Engineer: An arginine on a loop of our target, a Listeria thioredoxin family protein, meets all three heavy-chain CDRs of the starting antibody Fv.

Target: MREITNIQMKQILSDKKTGYVYVGRPSCPDCDPFQKKLRNALKETDRQGYYYNTDAARKADKNYTEIIKQMNVRVVPTLIYFTRGLETDRYKGDLDDTNQIKEWLQKQK

Starting design: VH: QVQLVQSGAEVKKPGASVKVSCKAFGYTFTDYGIHWVRQAPGQGLEWVGWIDTDSGSTRYAQKFQGRVTMTRDTSISTAYMELSRLRSDDTAVYYCARNLGYDIYDPLAYWGQGTMVTVSS VL: DIQMTQSPSSVSASVGDRVTIACQASQSVYDYLNWYQQRPGKAPQLLIYKADDLHSGVPSRFSGSGSGTDFTLTINSLQPEDFATYYCQQSVSLPFTFGGGTKLEIK

Co-folded model of the target and the binder:
């Protein structure tokens, strides 16, 4: 996964990009196990994703909250699929089930 | 001005349920989640759970899972907490509180006045 | 769950004194550490968030410090309205947990 900044996350939204965005942070204990499973699932399905690290985002600009508001992210970890800058699906499955993560990745266009 | 106004005190018997309301004023209700925190008499603060006021999604402390239900009515900017199968150790003041910012991890900046729930036989 | 331990559980002090209150987490909470003041019969009020950021309207005699597992709330030049109970709280992960509180009493 490619880690992205506040500016790059805004560009995904404004430039109407398509792709997977994982929102998480190293400071969240639930994020590390999920992030490892997601990395494996992306590799096994030959897919690429962006990582929006909210610890880094929060440190860089306290107004990062407007970005997570635009993304409707209230809880981490969160995994979203964007189509042309708009959310078209969000992972709602078991965070500990790599097979559900892989299936969800493969369902997106 | 952000304000949270809670329903009045309740006296209940063991085994009953209670539903506490929390009406929000002075902001866009669906922009911020609502937490519920309780305080038994003479004791500290205990987090009960949270509701995303826009989606209705909830997170509960494991201690309350299966007994607590948090809901909201966006048309009247009101959040609710219902606690079932009450026992005497559920006697507490129940507070609703709003996050300072958008996500669940932001501090609890605005609090309701509290609702005393007394459970006695 | 992350355990939050406050010390002391109570402290007696005089107006004008400097008081420090400690909060220790059972694991790193980074800077996701908040402080609340609760006056008798009132709801808690946010004082400090992100370990050291003062909430709007909080007097500058309050300050926070620390990161990781060890945090301190400092009150310089105590005023009569500062006699209350103080709680630390971690918001790094669910469930959120509070310290046991520190009651600040007039000497």
């Amino acid at each position: 996964m490619r880690e992205i900044t506040n500016i790059q996350m805004k560009q995904i939204l404004s430039d109407k990009k398509t792709g997977y965005v994982y929102v998480g942070r190293p400071s969240c204990p639930d994020c590390d196990p999920f992030q490892k499973k997601l990395r494996n699932a992306l590799k096994e399905t030959d897919r690429q994703g962006y990582y929006y690290n909210t610890d880094a985002a929060r440190k860089a600009d306290k107004n990062y909250t407007e970005i997570i508001k635009q993304m409707n992210v209230r809880v981490v970890p969160t995994l979203i699929y964007f189509t042309r800058g708009l959310e078209t699906d969000r992972y709602k499955g078991d965070l500990d089930d790599t097979n559900q993560i892989k299936e969800w990745l493969q369902k997106q266009k | 001005q952000v304000q949270l106004v809670q329903s009045g005190a309740e006296v209940k018997k063991p085994g009953a349920s209670v539903k506490v309301s929390c009406k929000a004023f002075g902001y866009t209700f669906t922009d911020y989640g609502i937490h519920w925190v309780r305080q038994a008499p003479g004791q500290g603060l205990e987090w009960v759970g949270w509701i995303d006021t826009d989606s209705g999604s909830t997170r509960y402390a494991q201690k309350f899972q299966g007994r607590v239900t948090m809901t909201r009515d966006t048309s009247i900017s009101t959040a609710y907490m219902e606690l079932s199968r009450l026992r005497s150790d559920d006697t507490a003041v129940y507070y609703c509180a709003r996050n300072l910012g958008y996500d669940i991890y932001d501090p609890l900046a605005y609090w309701g006045q509290g609702t005393m729930v007394t459970v006695s036989s | 769950d992350i355990q939050m331990t406050q010390s002391p559980s109570s402290v007696s002090a005089s107006v004008g004194d400097r008081v420090t209150i400690a909060c220790q987490a059972s694991q790193s909470v980074y800077d996701y550490l908040n402080w609340y003041q609760q006056r008798p019969g009132k709801a808690p009020q946010l004082l400090i968030y992100k370990a050291d950021d003062l909430h709007s309207g909080v007097p500058s005699r309050f300050s926070g410090s620390g990161s990781g597992t060890d945090f301190t709330l400092t009150i310089n030049s105590l005023q009569p309205e500062d006699f209350a109970t103080y709680y630390c709280q971690q918001s790094v992960s669910l469930p959120f947990t509070f310290g046991g509180g520190t009651k600040l009493e007039i000497k």

Analyst: Every structure and outcome here is a model's prediction, untested by experiment. Binder residues carry HC or LC, for heavy or light chain, and unprefixed residues are the target's, including that arginine, R74. Numbering is sequential along each chain.

Engineer: What does Y to Q at LC position 32 do?

Analyst: This CDR-L1 tyrosine lies against R25, S27 and R58 and hydrogen-bonds to D55. The edit is predicted to weaken binding greatly. No reliable pose emerges, perhaps because glutamine cannot replace the ring's packing.

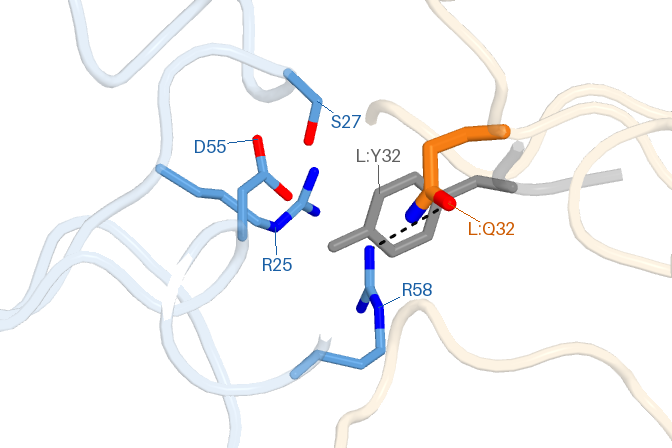
Y to Q at LC position 32, with the old side chain gray, the new orange, and target residues R25, S27, D55 and R58 blue. The close-ups each come from a single predicted structure, whose polar contacts are dashed; the text follows the consensus of the predictions, so the two can differ.

Engineer: And Y to R at HC position 105?

Analyst: This CDR-H3 tyrosine touches R25, V75 and V76 and hydrogen-bonds to the V76 backbone. The variant is a much poorer predicted binder. Arginine sits against R25, suggesting charge repulsion, and neighbouring loop residues lose contacts with I68 and R74.

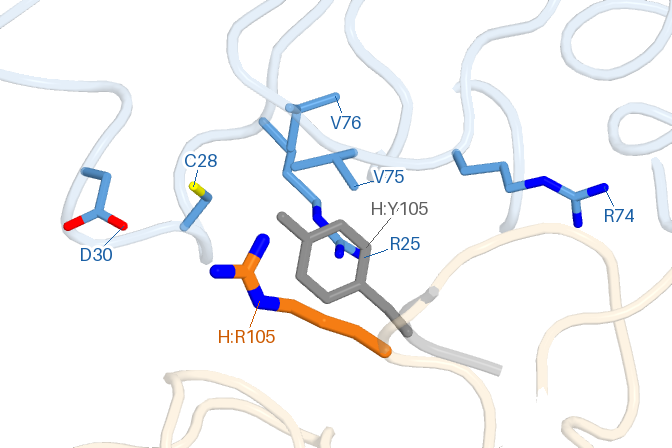
Y to R at HC position 105, near R25, V75 and V76.

Engineer: What about Y to I at HC position 102?

Analyst: Also in CDR-H3, this tyrosine covers I68, K69, N72, V73 and R74, with a backbone hydrogen bond to R74. Isoleucine is predicted to strengthen binding and is carried forward. It keeps that packing except at V73, but the hydrogen bond goes, as does the salt bridge from HC D31 to K69. Its compact, branched shape may fit better, though the contacts leave the gain unexplained.

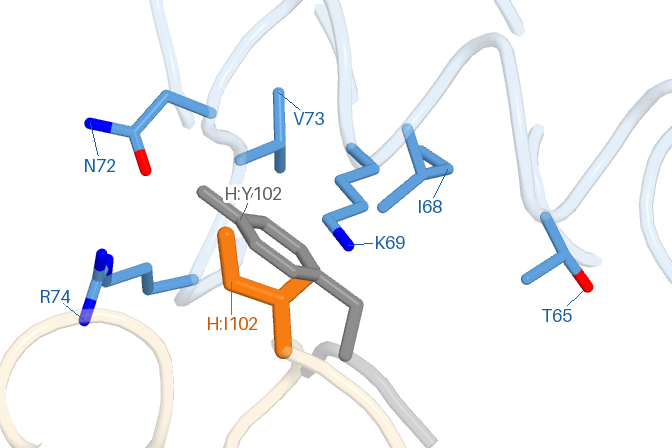
Y to I at HC position 102, near I68, K69, N72 and R74.

Engineer: On that background, what of Y to K at LC position 32?

Analyst: The tyrosine now rests on R25 and R58, still bonded to D55. Lysine makes a far poorer predicted binder, with no dependable placement. A positive charge between two arginines is probably unwelcome.

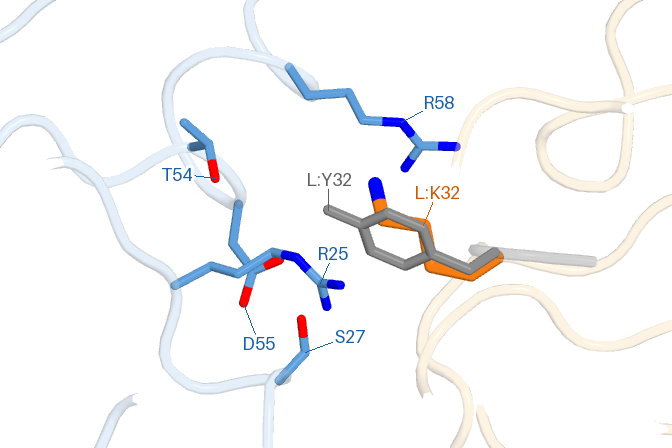
Y to K at LC position 32, overlaid on the earlier pose near R25, D55 and R58.

Engineer: Y to H at LC position 32?

Analyst: The same R25, R58 and D55 contacts are at stake. Histidine is predicted to weaken binding sharply, and the pose is uncertain. A smaller aromatic ring apparently cannot do the job.

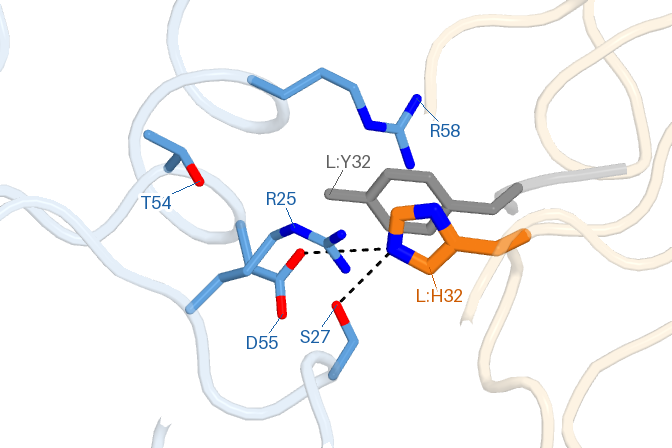
Y to H at LC position 32, near R25, D55 and R58.

Engineer: How about Y to D at LC position 32?

Analyst: This puts an acid where the ring meets both arginines and D55. Predicted binding is much weaker, without a trustworthy pose. Aspartate may be too short, and could repel D55.

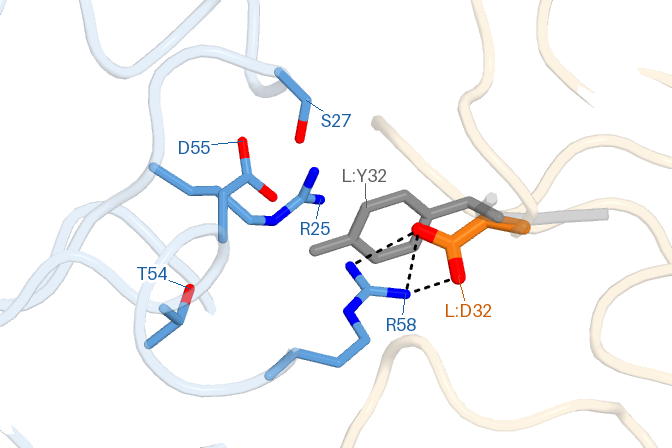
Y to D at LC position 32, near R25, D55 and R58.

Engineer: What happens with I to W at HC position 104?

Analyst: This CDR-H3 isoleucine touches V75, and its backbone hydrogen-bonds to that of R74. Tryptophan gives a far poorer predicted binder. The complex cannot be placed reliably; the extra bulk may prevent the backbones from pairing.

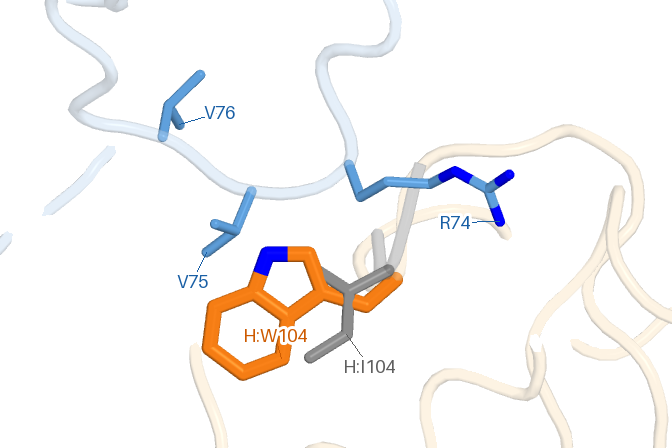
I to W at HC position 104, near R74, V75 and V76.

Engineer: And I to E at HC position 104?

Analyst: Making the same partner of V75 and R74 acidic is predicted to weaken binding greatly. Glutamate forms a salt bridge with R74 but loses the backbone bond and V75 contact, which probably matter more.

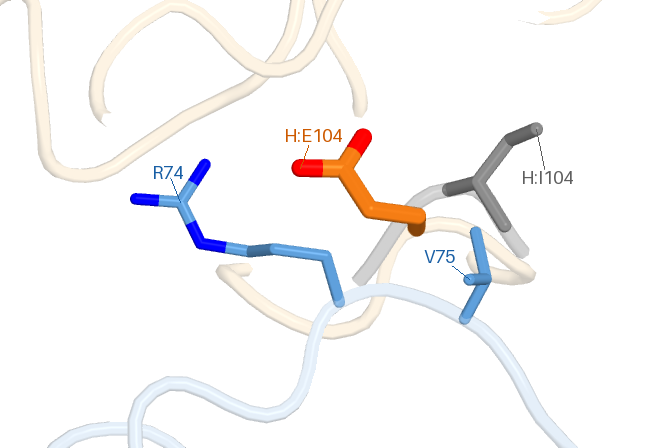
I to E at HC position 104, near R74 and V75.

Engineer: What about Y to Q at HC position 105?

Analyst: In the best design so far, this tyrosine leans on R25 and V76. Predicted binding is about unchanged, so tyrosine stays. Glutamine hydrogen-bonds to R25 and HC D31 regains its K69 salt bridge, possibly offsetting packing lost here and at LC Y32.

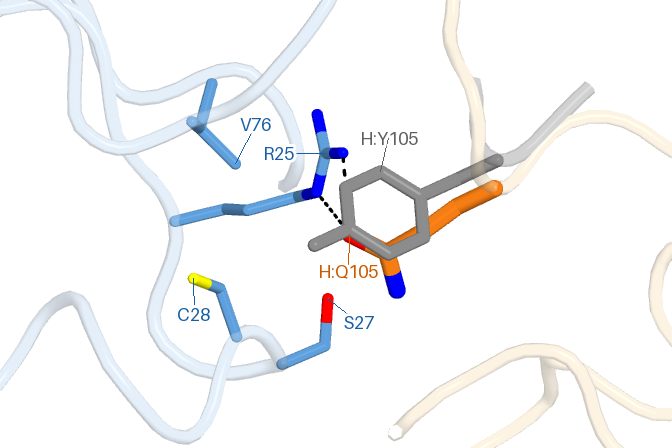
Y to Q at HC position 105, near R25 and V76.

Engineer: I to L at HC position 102?

Analyst: Isoleucine contacts I68, K69, N72 and R74. Its isomer yields a much poorer predicted binder. Leucine touches only T65 and K69, suggesting that where the side chain branches matters, beyond being hydrophobic.

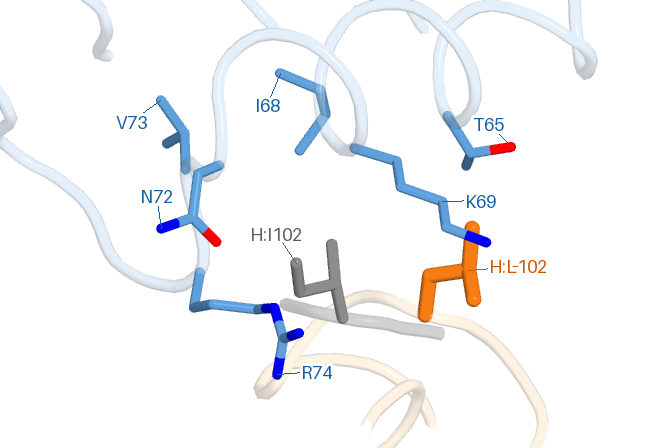
I to L at HC position 102, near T65, I68, K69 and R74.

Engineer: How does V to H at LC position 92 fare?

Analyst: This CDR-L3 valine sits against S27 and makes a backbone hydrogen bond to R25. Histidine is predicted to weaken binding severely. No convincing pose results, so crowding by the larger ring is only a guess.

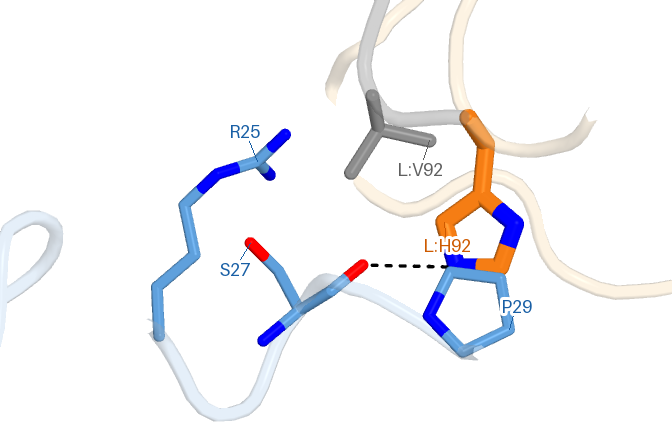
V to H at LC position 92, near R25, S27 and P29.

Engineer: And I to F at HC position 102?

Analyst: A ring replaces the isoleucine lying on I68, K69, N72 and R74. The variant is a poorer predicted binder. Phenylalanine recovers the original tyrosine's contacts, including the backbone bond to R74, so more contacts need not mean a better fit.

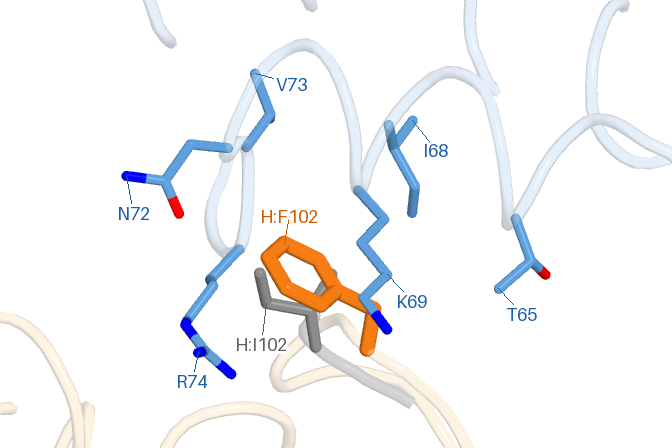
I to F at HC position 102, near I68, K69, V73 and R74.

Engineer: What of I to E at HC position 102?

Analyst: Bringing a charge to that same patch, from I68 to R74, is predicted to weaken binding greatly. Glutamate salt-bridges to K69 but abandons the other packing, which the charge pair seemingly cannot repay.

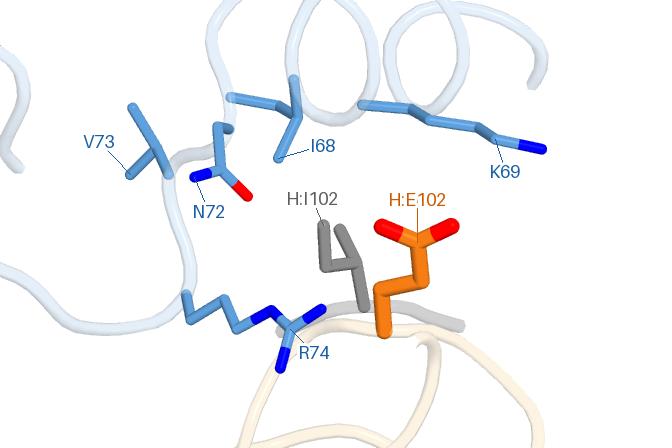
I to E at HC position 102, near I68, K69 and R74.

Engineer: Y to S at LC position 32?

Analyst: Tyrosine offers its hydroxyl to D55 and its ring to R25 and R58. Serine makes a far poorer predicted binder, with no settled pose. A hydroxyl on so short a side chain presumably lacks the reach and the packing surface.

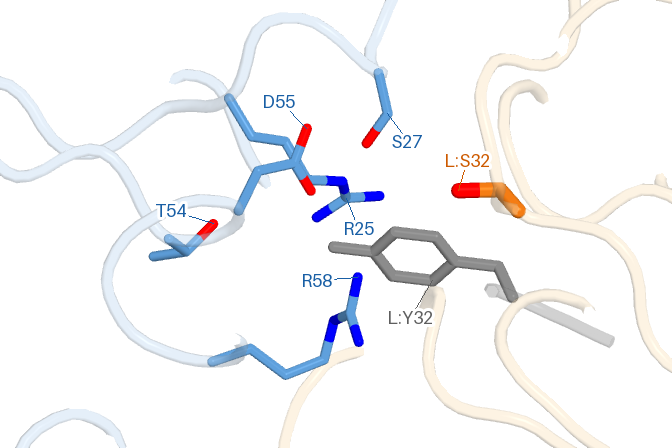
Y to S at LC position 32, near R25, D55 and R58.

Engineer: What does K to D at LC position 50 do?

Analyst: This CDR-L2 lysine lies along R58 and hydrogen-bonds to its backbone. Predicted binding stays about level, and lysine is retained. Aspartate salt-bridges to R58, while LC Y32 gains a bond to R58 but loses R25, plausibly an even trade.

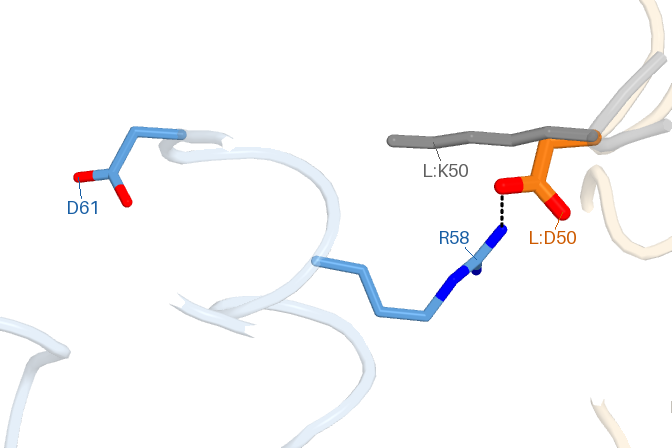
K to D at LC position 50, near R58 and D61.

Engineer: And Y to L at LC position 30?

Analyst: This CDR-L1 tyrosine touches S27. Leucine gives a better predicted binder and joins the best design so far. It rests against D55 instead. A smaller side chain may settle more easily here, though that contact alone explains little.

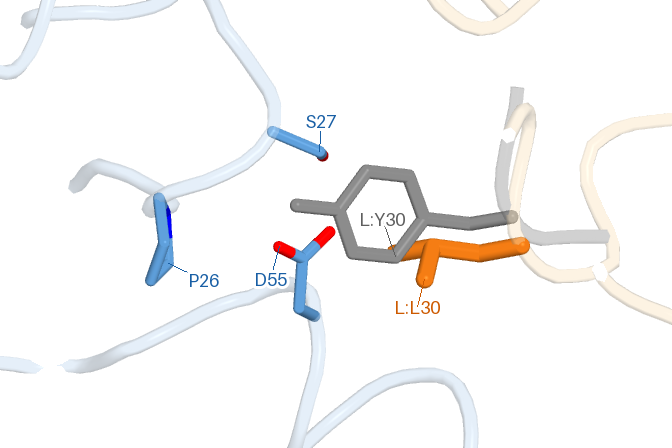
Y to L at LC position 30, near P26, S27 and D55.

Engineer: How about D to L at HC position 103?

Analyst: This CDR-H3 aspartate only grazes Y64, V73 and R74. The edit is predicted to strengthen binding and is kept. Leucine nestles against I68, V73 and R74, while HC W50 regains R74 and HC Y105 regains V75 and its bond to the V76 backbone. A largely nonpolar patch likely prefers leucine to an underused charge.

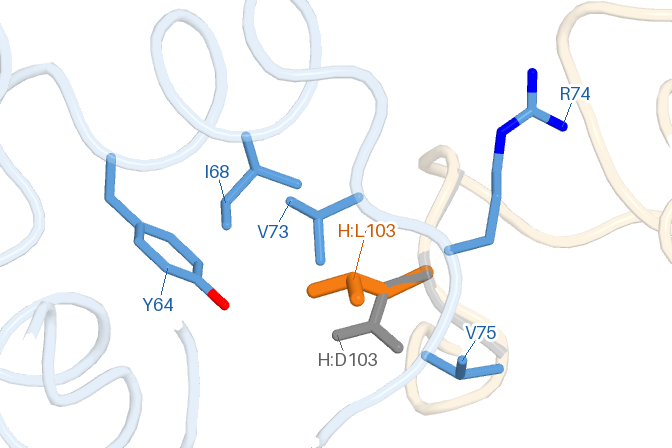
D to L at HC position 103, near Y64, I68, V73 and R74.

Engineer: Which design is best overall?

Analyst: The one combining Y to I at HC position 102, Y to L at LC position 30 and D to L at HC position 103. It is a far better predicted binder than the start, with a confidently modelled interface.

Final design: VH: QVQLVQSGAEVKKPGASVKVSCKAFGYTFTDYGIHWVRQAPGQGLEWVGWIDTDSGSTRYAQKFQGRVTMTRDTSISTAYMELSRLRSDDTAVYYCARNLGILIYDPLAYWGQGTMVTVSS VL: DIQMTQSPSSVSASVGDRVTIACQASQSVLDYLNWYQQRPGKAPQLLIYKADDLHSGVPSRFSGSGSGTDFTLTINSLQPEDFATYYCQQSVSLPFTFGGGTKLEIK

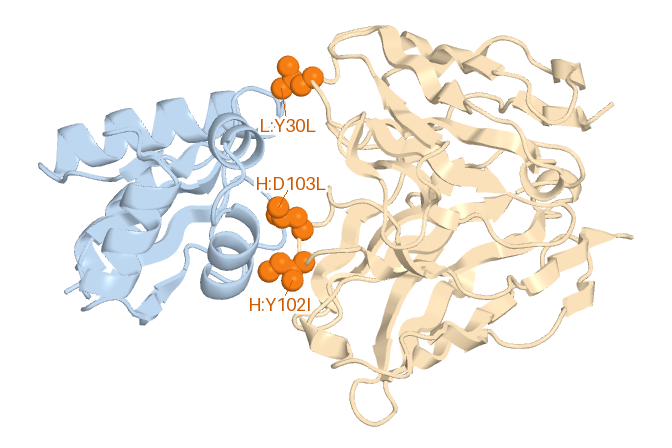
The final complex, with the target pale blue, the binder pale orange and the changed side chains as orange spheres.

Engineer: So what does this target want from a binder?

Analyst: The predictions favor aliphatic CDR-H3 side chains along the stretch from I68 to V75: specifically isoleucine at HC 102, leucine at HC 103, and isoleucine at HC 104, its backbone paired with R74. HC W50 packs against that arginine, and HC D52 supplies its countercharge.

Around R25, S27, D55 and R58, they favor tyrosine at LC 32, where every replacement tried fares far worse, valine at LC 92, and leucine at LC 30, which touches S27 in the final model. There is some latitude elsewhere, since HC 105 accepts glutamine and LC 50 accepts aspartate.

They argue against arginine beside R25, bulky rings at HC 104 or LC 92, and giving up packing at HC 102 or HC 104 for a salt bridge.